# Side-chain swaps in a minibinder against cobalamin adenosyltransferase

Target, cobalamin adenosyltransferase: MTELTYSFQQNTVTLDLAKKMLEKAEEKGKELGMKFAISIVDKAGNLKAFSAMDGAPVLALEIAQNKAFSAAAYNRATHEWYDRLKDDPPLMEGLVHTNRLVIFGGGYPIQLNGECIGGIGVSGGHYTHDMQVCEAALELLAETVKEA

Starting minibinder: SNKLKLVIDLKGEEITQEIDLARPGVYVMVSKKAGPALTVKVSKDKVKVTIAGREDAEEEDRETLRRVARRVRRAYRRVRRRLQ

A model of the two together, with the target as the first chain:
Amino acid sequence: MTELTYSFQQNTVTLDLAKKMLEKAEEKGKELGMKFAISIVDKAGNLKAFSAMDGAPVLALEIAQNKAFSAAAYNRATHEWYDRLKDDPPLMEGLVHTNRLVIFGGGYPIQLNGECIGGIGVSGGHYTHDMQVCEAALELLAETVKEA
Amino acid sequence: SNKLKLVIDLKGEEITQEIDLARPGVYVMVSKKAGPALTVKVSKDKVKVTIAGREDAEEEDRETLRRVARRVRRAYRRVRRRLQ
């Protein structure tokens, strides 16, 4: 007879890491000569940290938050959706009406050792540039574990 | 398939990571006990594998990660040829 488990533990991104990821993303934005909104959400999809570079388009603020949420909620980068949807028009047309769901690039799950601990979302340029900023911030994870 | 499943032992910690070699992504593997880290960045036309961490204290773990890095690069080349 299998024992009933009542609860389980989950890891989530720390505020310290989230703030450092924002800084790295901002640095990448400056390198690209572009202005971004950058959002970090925790494991549950709640806003953890956010920055808007001066001059980021106003709509990008909401889009960045939705990208971070979408990525954490599905443990799936937002650019992965197109391959699932391109050959399924009824799903494509229906899914885009889902609140907060973003199906184009610029949102990534924050994965550490295969575990999703949150999400990052970036908006302000074409989504390929948004993706580059996400990736720069994600690479920071390796740099911050040098010392314990 | 286009996915590579890694199972890595660092400082007695077993780490499992699945990598999609056909799509952009960033994957970080690190011991929570302050060991070396492995980053795999998949881009449209390349893969970048980086090993970071203290150089002098973790040679056995770094050698393990070097073997993993070679496996990732080899798997990427197979996936890349299949997609061309």

Every structure and binding effect described here is a computed prediction rather than a measurement.

## The central strands and the loop between them

Q: What does V30->N do on the binder's third strand?

A: The modelled interface deteriorates. Valine rests against target L112 and V145, while its backbone hydrogen-bonds to target N113. Asparagine yields no reliable bound structure, perhaps because a polar amide suits those nonpolar neighbours poorly.

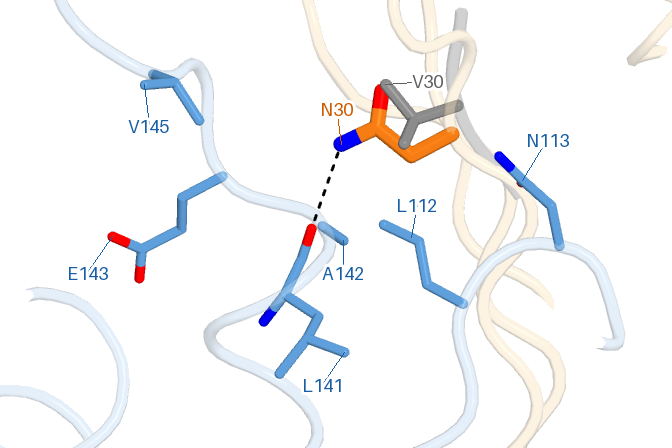
V30->N, with the old side chain gray, the new one orange and target residues, including L112, N113 and V145, blue. Dashes in these pictures mark polar contacts in a single prediction; the text counts only contacts that most of the models share.

Q: How does A37->V fare on the binder's fourth strand?

A: It scores far below the start. Alanine sits against target A142, and with valine the binder cannot be placed with confidence. There may be no room for two extra methyl groups beside that helix.

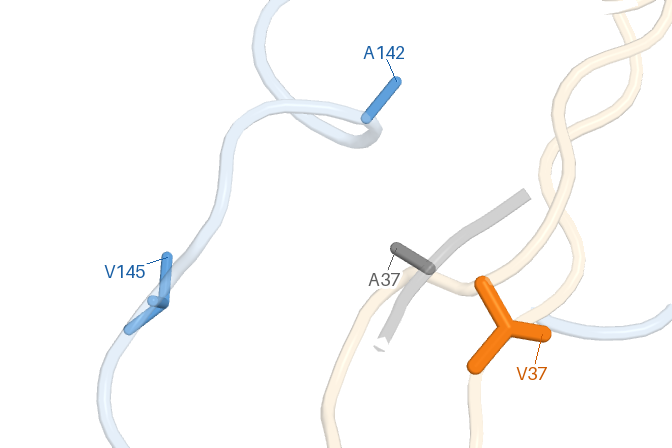
A37->V beside target A142 and V145.

Q: What about K32->L, in the binder loop joining these strands?

A: Computed binding goes down sharply. Lysine only grazes target N11, yet leucine leaves the binding arrangement uncertain. So faint a contact does not explain the loss.

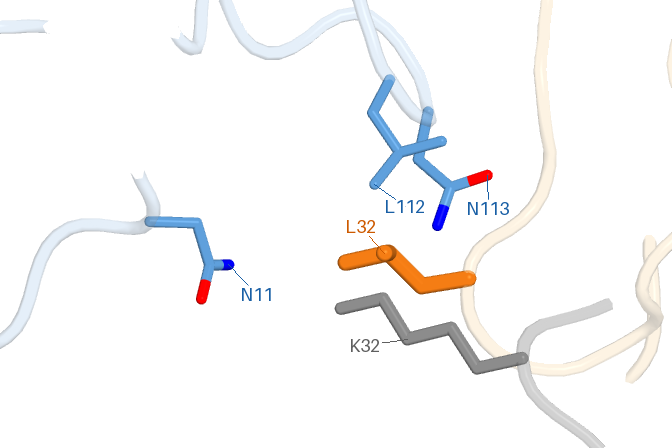
K32->L with target N11, L112 and N113.

Q: Back on the third strand, what follows from V28->M?

A: The swap is predicted to be strongly deleterious. Valine nestles among target L112, L141 and A142, and pairs backbone to backbone with target N113. Methionine gives no dependable complex, suggesting that it is too long for this site.

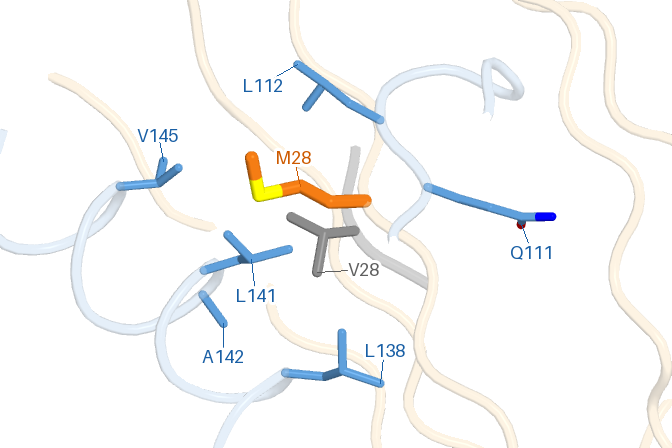
V28->M among target L112, L141 and A142.

Q: How does the binder's loop respond to a polar swap, K32->N?

A: This candidate is far inferior by the score, so the start remains the working design. As with leucine, no convincing complex emerges. Both swaps remove a positive charge, which may matter more than the glancing contact with target N11 suggests.

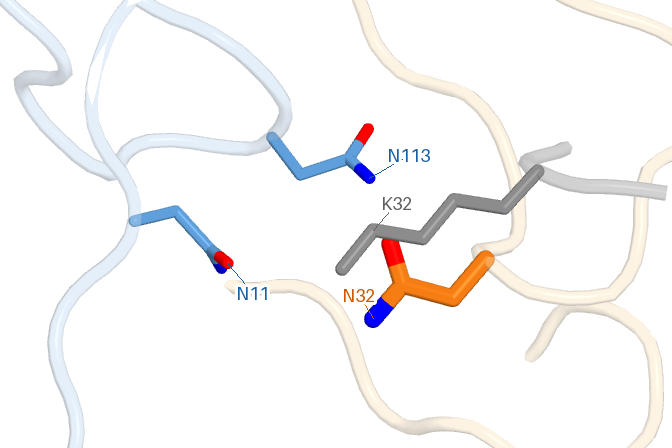
K32->N near target N11 and N113.

## Opposite the target's acidic residues

Q: What happens with R23->S, in the loop before the binder's third strand?

A: The modelled interface improves, and S23 enters the working design. Arginine lay against target E80 and D83, forming a salt bridge with the latter; serine instead hydrogen-bonds to target H79. A short side chain may cost less to hold in place than a long, well-hydrated one.

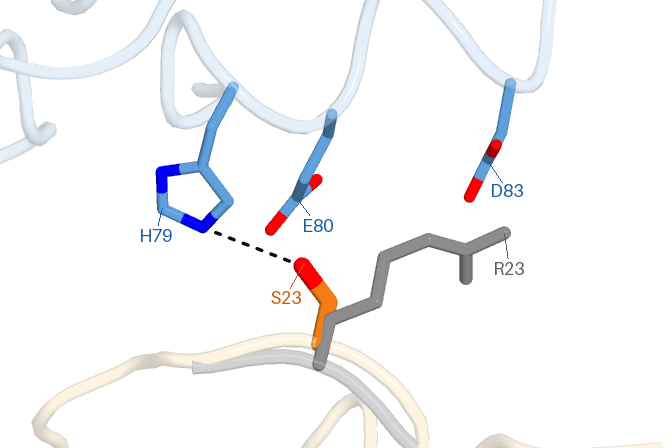
R23->S with target H79, E80 and D83.

Q: What is the effect of T39->S, which removes a methyl group from the binder's fourth strand?

A: Computed binding goes up, and the swap is kept. Threonine only brushed target A142, and serine brushes both E139 and A142. Elsewhere, binder A37 now meets target V145, and binder K48 forms a salt bridge with target E139. The smaller residue may let the sheet settle against the helix.

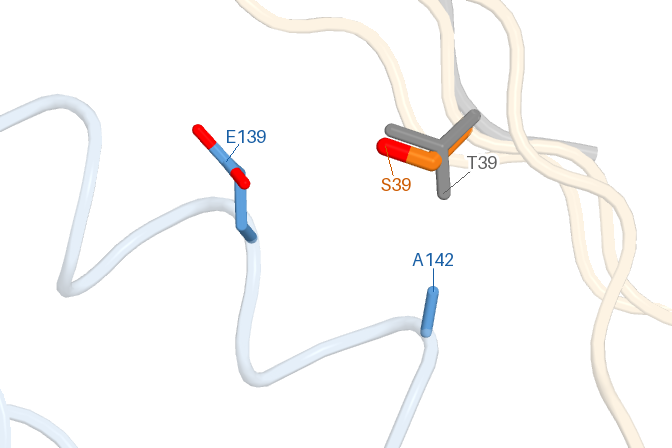
T39->S opposite target E139 and A142.

Q: With binder S39 in place, what does the reversal S23->R bring?

A: It scores far below the working design, so serine stays. Arginine trades the hydrogen bond to target H79 for contact with E80 and a salt bridge to D83. Binder V28 and K41 gain packing against target L112 and E139 respectively, but binder K48 loses its bridge to E139. Added contacts evidently need not outweigh lost ones.

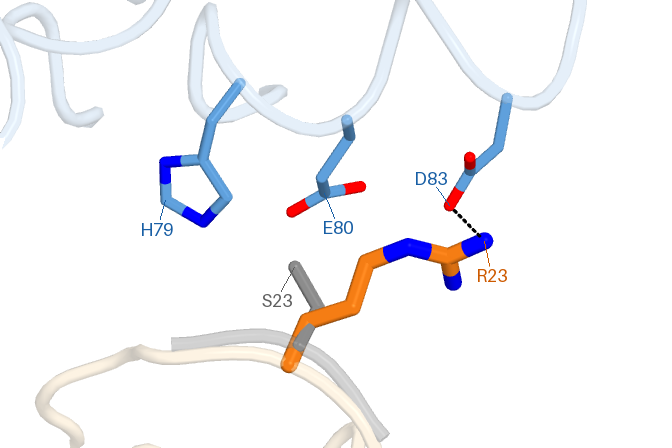
S23->R alongside target H79, E80 and D83.

## The second and third strands

Q: How does I15->V fare on the binder's second strand?

A: It is predicted to be deleterious. Both side chains lean on target N113, but the salt bridge from binder K48 to target E139 disappears. The local contacts do not explain that distant change.

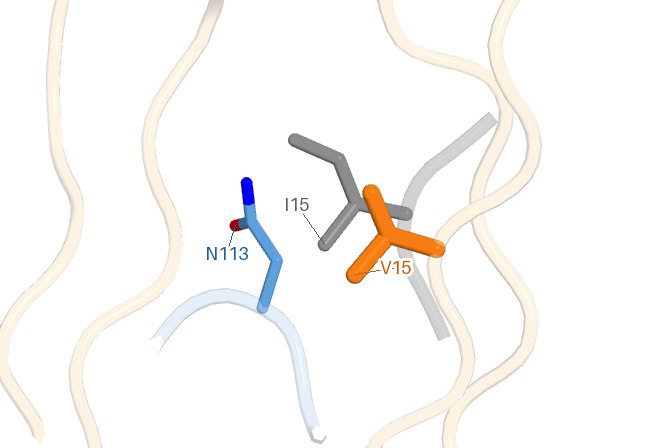
I15->V next to target N113.

Q: What does V28->N do in the middle of the binder's third strand?

A: The swap is predicted to be neutral, and valine is retained. Asparagine preserves the backbone pairing with target N113 and exchanges packing on L141 and A142 for contact with L140 and a hydrogen bond to the L138 backbone. Binder K41 gains contact with target E139, while binder V30 loses target V145. The new hydrogen bond may offset the lost nonpolar packing.

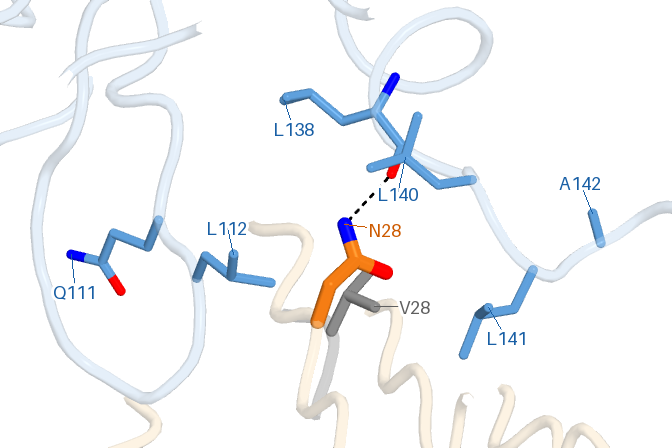
V28->N amid target L138, L140, L141 and A142.

Q: And an aromatic ring at the same position, V28->Y?

A: The modelled interface deteriorates severely. Where valine fitted against target L141 and A142, tyrosine gives no trustworthy placement. Taken with methionine and asparagine, this suggests that size matters more here than polarity.

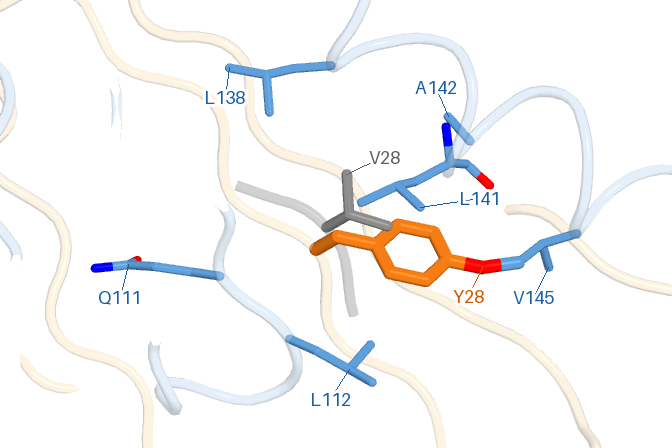
V28->Y with target L112, L138, L141 and A142.

Q: Earlier on that strand, how does V26->L compare?

A: It is far inferior to the working design by the score. Valine lies against E135 and L138 on the target helix, whereas leucine leaves the complex unresolved. Leucine is also nonpolar, so its length or branching is the likelier cause.

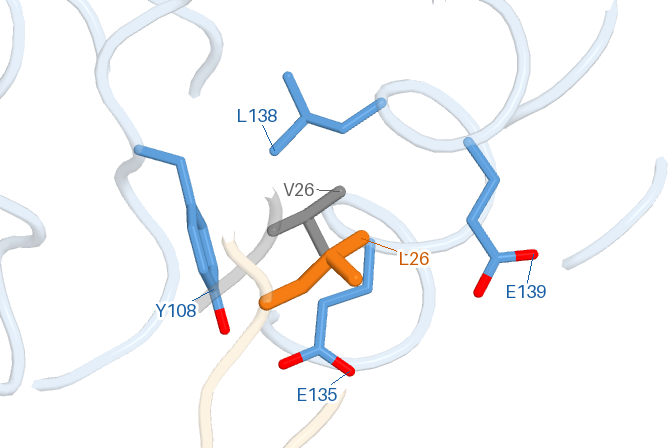
V26->L near target Y108, E135, L138 and E139.

Q: What if the swap is V26->N instead?

A: Computed binding again goes down steeply, with no credible model to replace valine's fit against target E135 and L138. Asparagine and leucine both branch one carbon farther out than valine. Branching next to the backbone favors strands and may supply the shape this site needs.

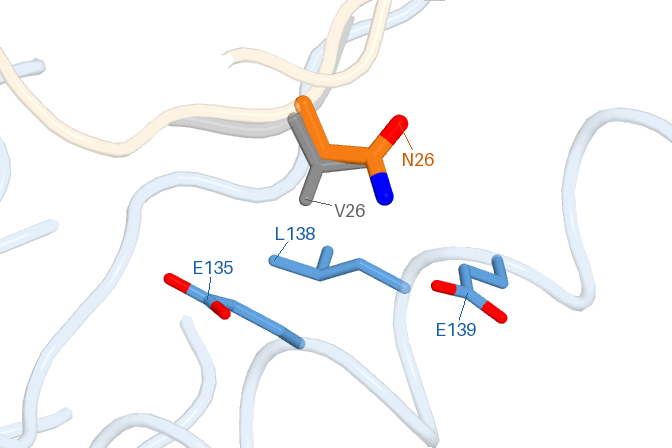
V26->N facing target E135, L138 and E139.

## The rim of the interface

Q: What comes of P36->L, early in the binder's fourth strand?

A: It is predicted to be strongly beneficial and joins the working design. Proline had no consistent target contact, and leucine only skims target V145, so contacts hardly explain the gain. Replacing proline restores a backbone NH and relaxes a conformational restriction, which may help the strand carrying binder A37.

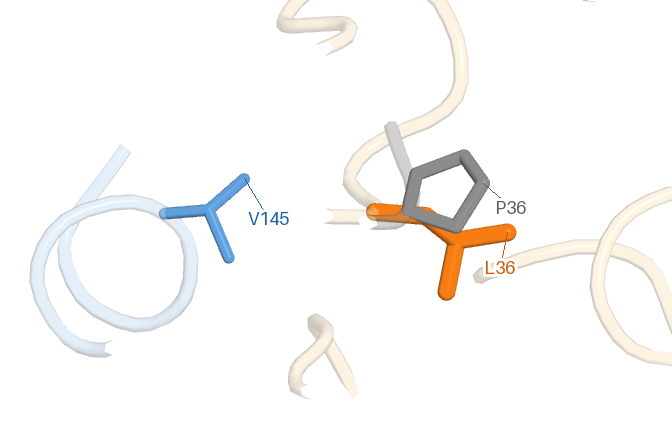
P36->L beside target V145.

Q: On the binder's second strand, what does Q17->T change?

A: Computed binding holds about level, and glutamine stays. It hydrogen-bonds to target Q111 and the G114 backbone, while the shorter threonine scarcely reaches G114. Those bonds may add little over bonds to water.

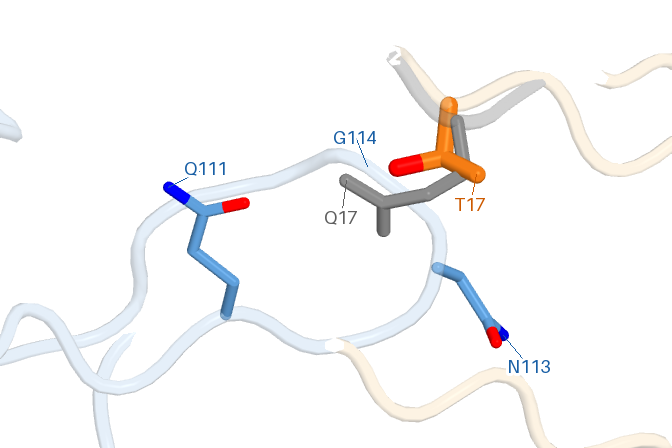
Q17->T with target Q111, N113 and G114.

Q: How does A52->N fare on the binder's fifth strand?

A: It scores about the same as the working design and is not adopted. Alanine lightly touches target A142, E143, V145 and K146; asparagine sits more firmly against all but V145. The cost of stripping water from the amide may cancel the closer fit.

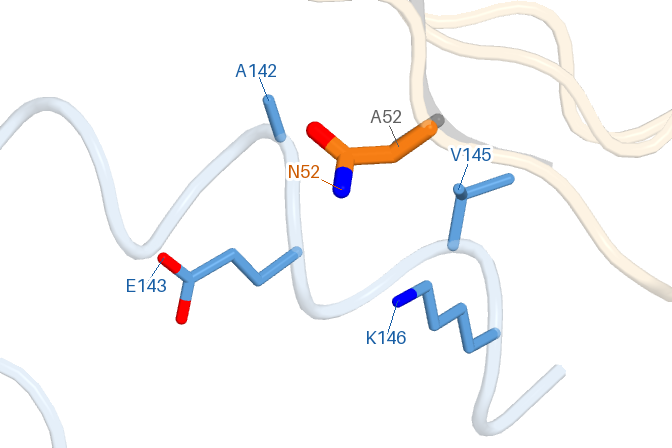
A52->N opposite target A142, E143, V145 and K146.

Q: In the following binder loop, what about R54->K?

A: The swap is predicted to be neutral, so arginine remains. Arginine rests on target K146, whereas lysine contacts target A148 and hydrogen-bonds to its backbone. This end of the target seems to accommodate either arrangement.

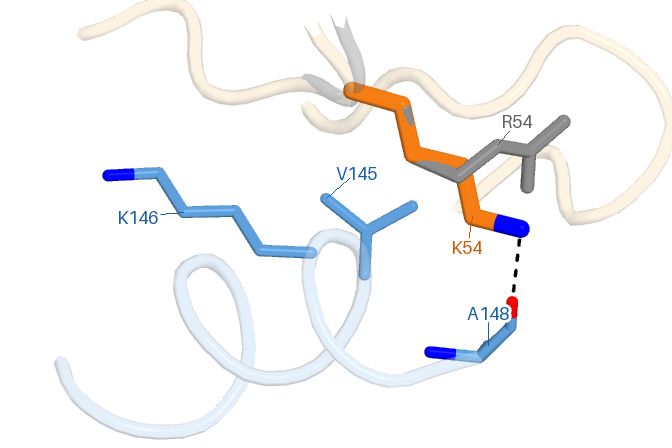
R54->K near target V145, K146 and A148.

## What this target wants from a binder

The best design carries R23->S, T39->S and P36->L. It scores far above the start, and its interface is predicted with confidence.

Its sequence: SNKLKLVIDLKGEEITQEIDLASPGVYVMVSKKAGLALSVKVSKDKVKVTIAGREDAEEEDRETLRRVARRVRRAYRRVRRRLQ

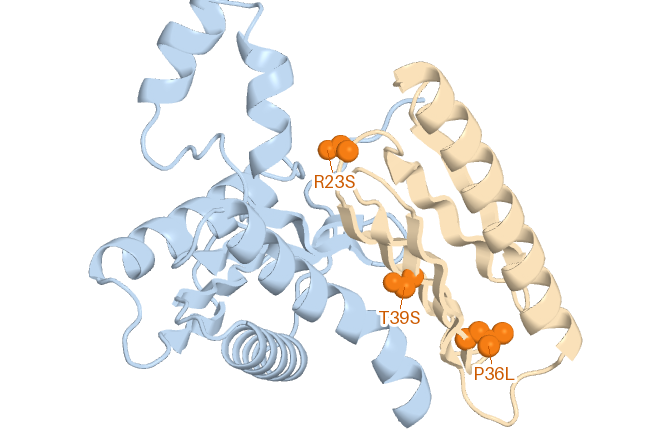
The whole final complex, with the target pale blue, the binder pale orange and the side chains that differ from the start as orange spheres.

The predictions favor compact side chains at the centre of the interface. Binder V26 meets target E135 and L138, V28 meets L141 and A142, V30 meets L112 and V145, and A37 meets A142 and V145. Backbone hydrogen bonds tie binder V28 and V30 to target N113, and binder P24 to target H79, while binder K41 and K48 form salt bridges with target E139.

Around that centre, the preferred binder residues are isoleucine over valine at 15, serine over arginine at 23, lysine at 32, leucine over proline at 36 and serine over threonine at 39. Positions 17, 52 and 54 each tolerate the one alternative tried.

For predicted binding, the changes to avoid in the binder are extra bulk at 28 or 37, leucine or asparagine at 26 or 32, and asparagine at 30. Among the three central valines, only V28 tolerates asparagine, probably because the amide finds a hydrogen-bond partner there.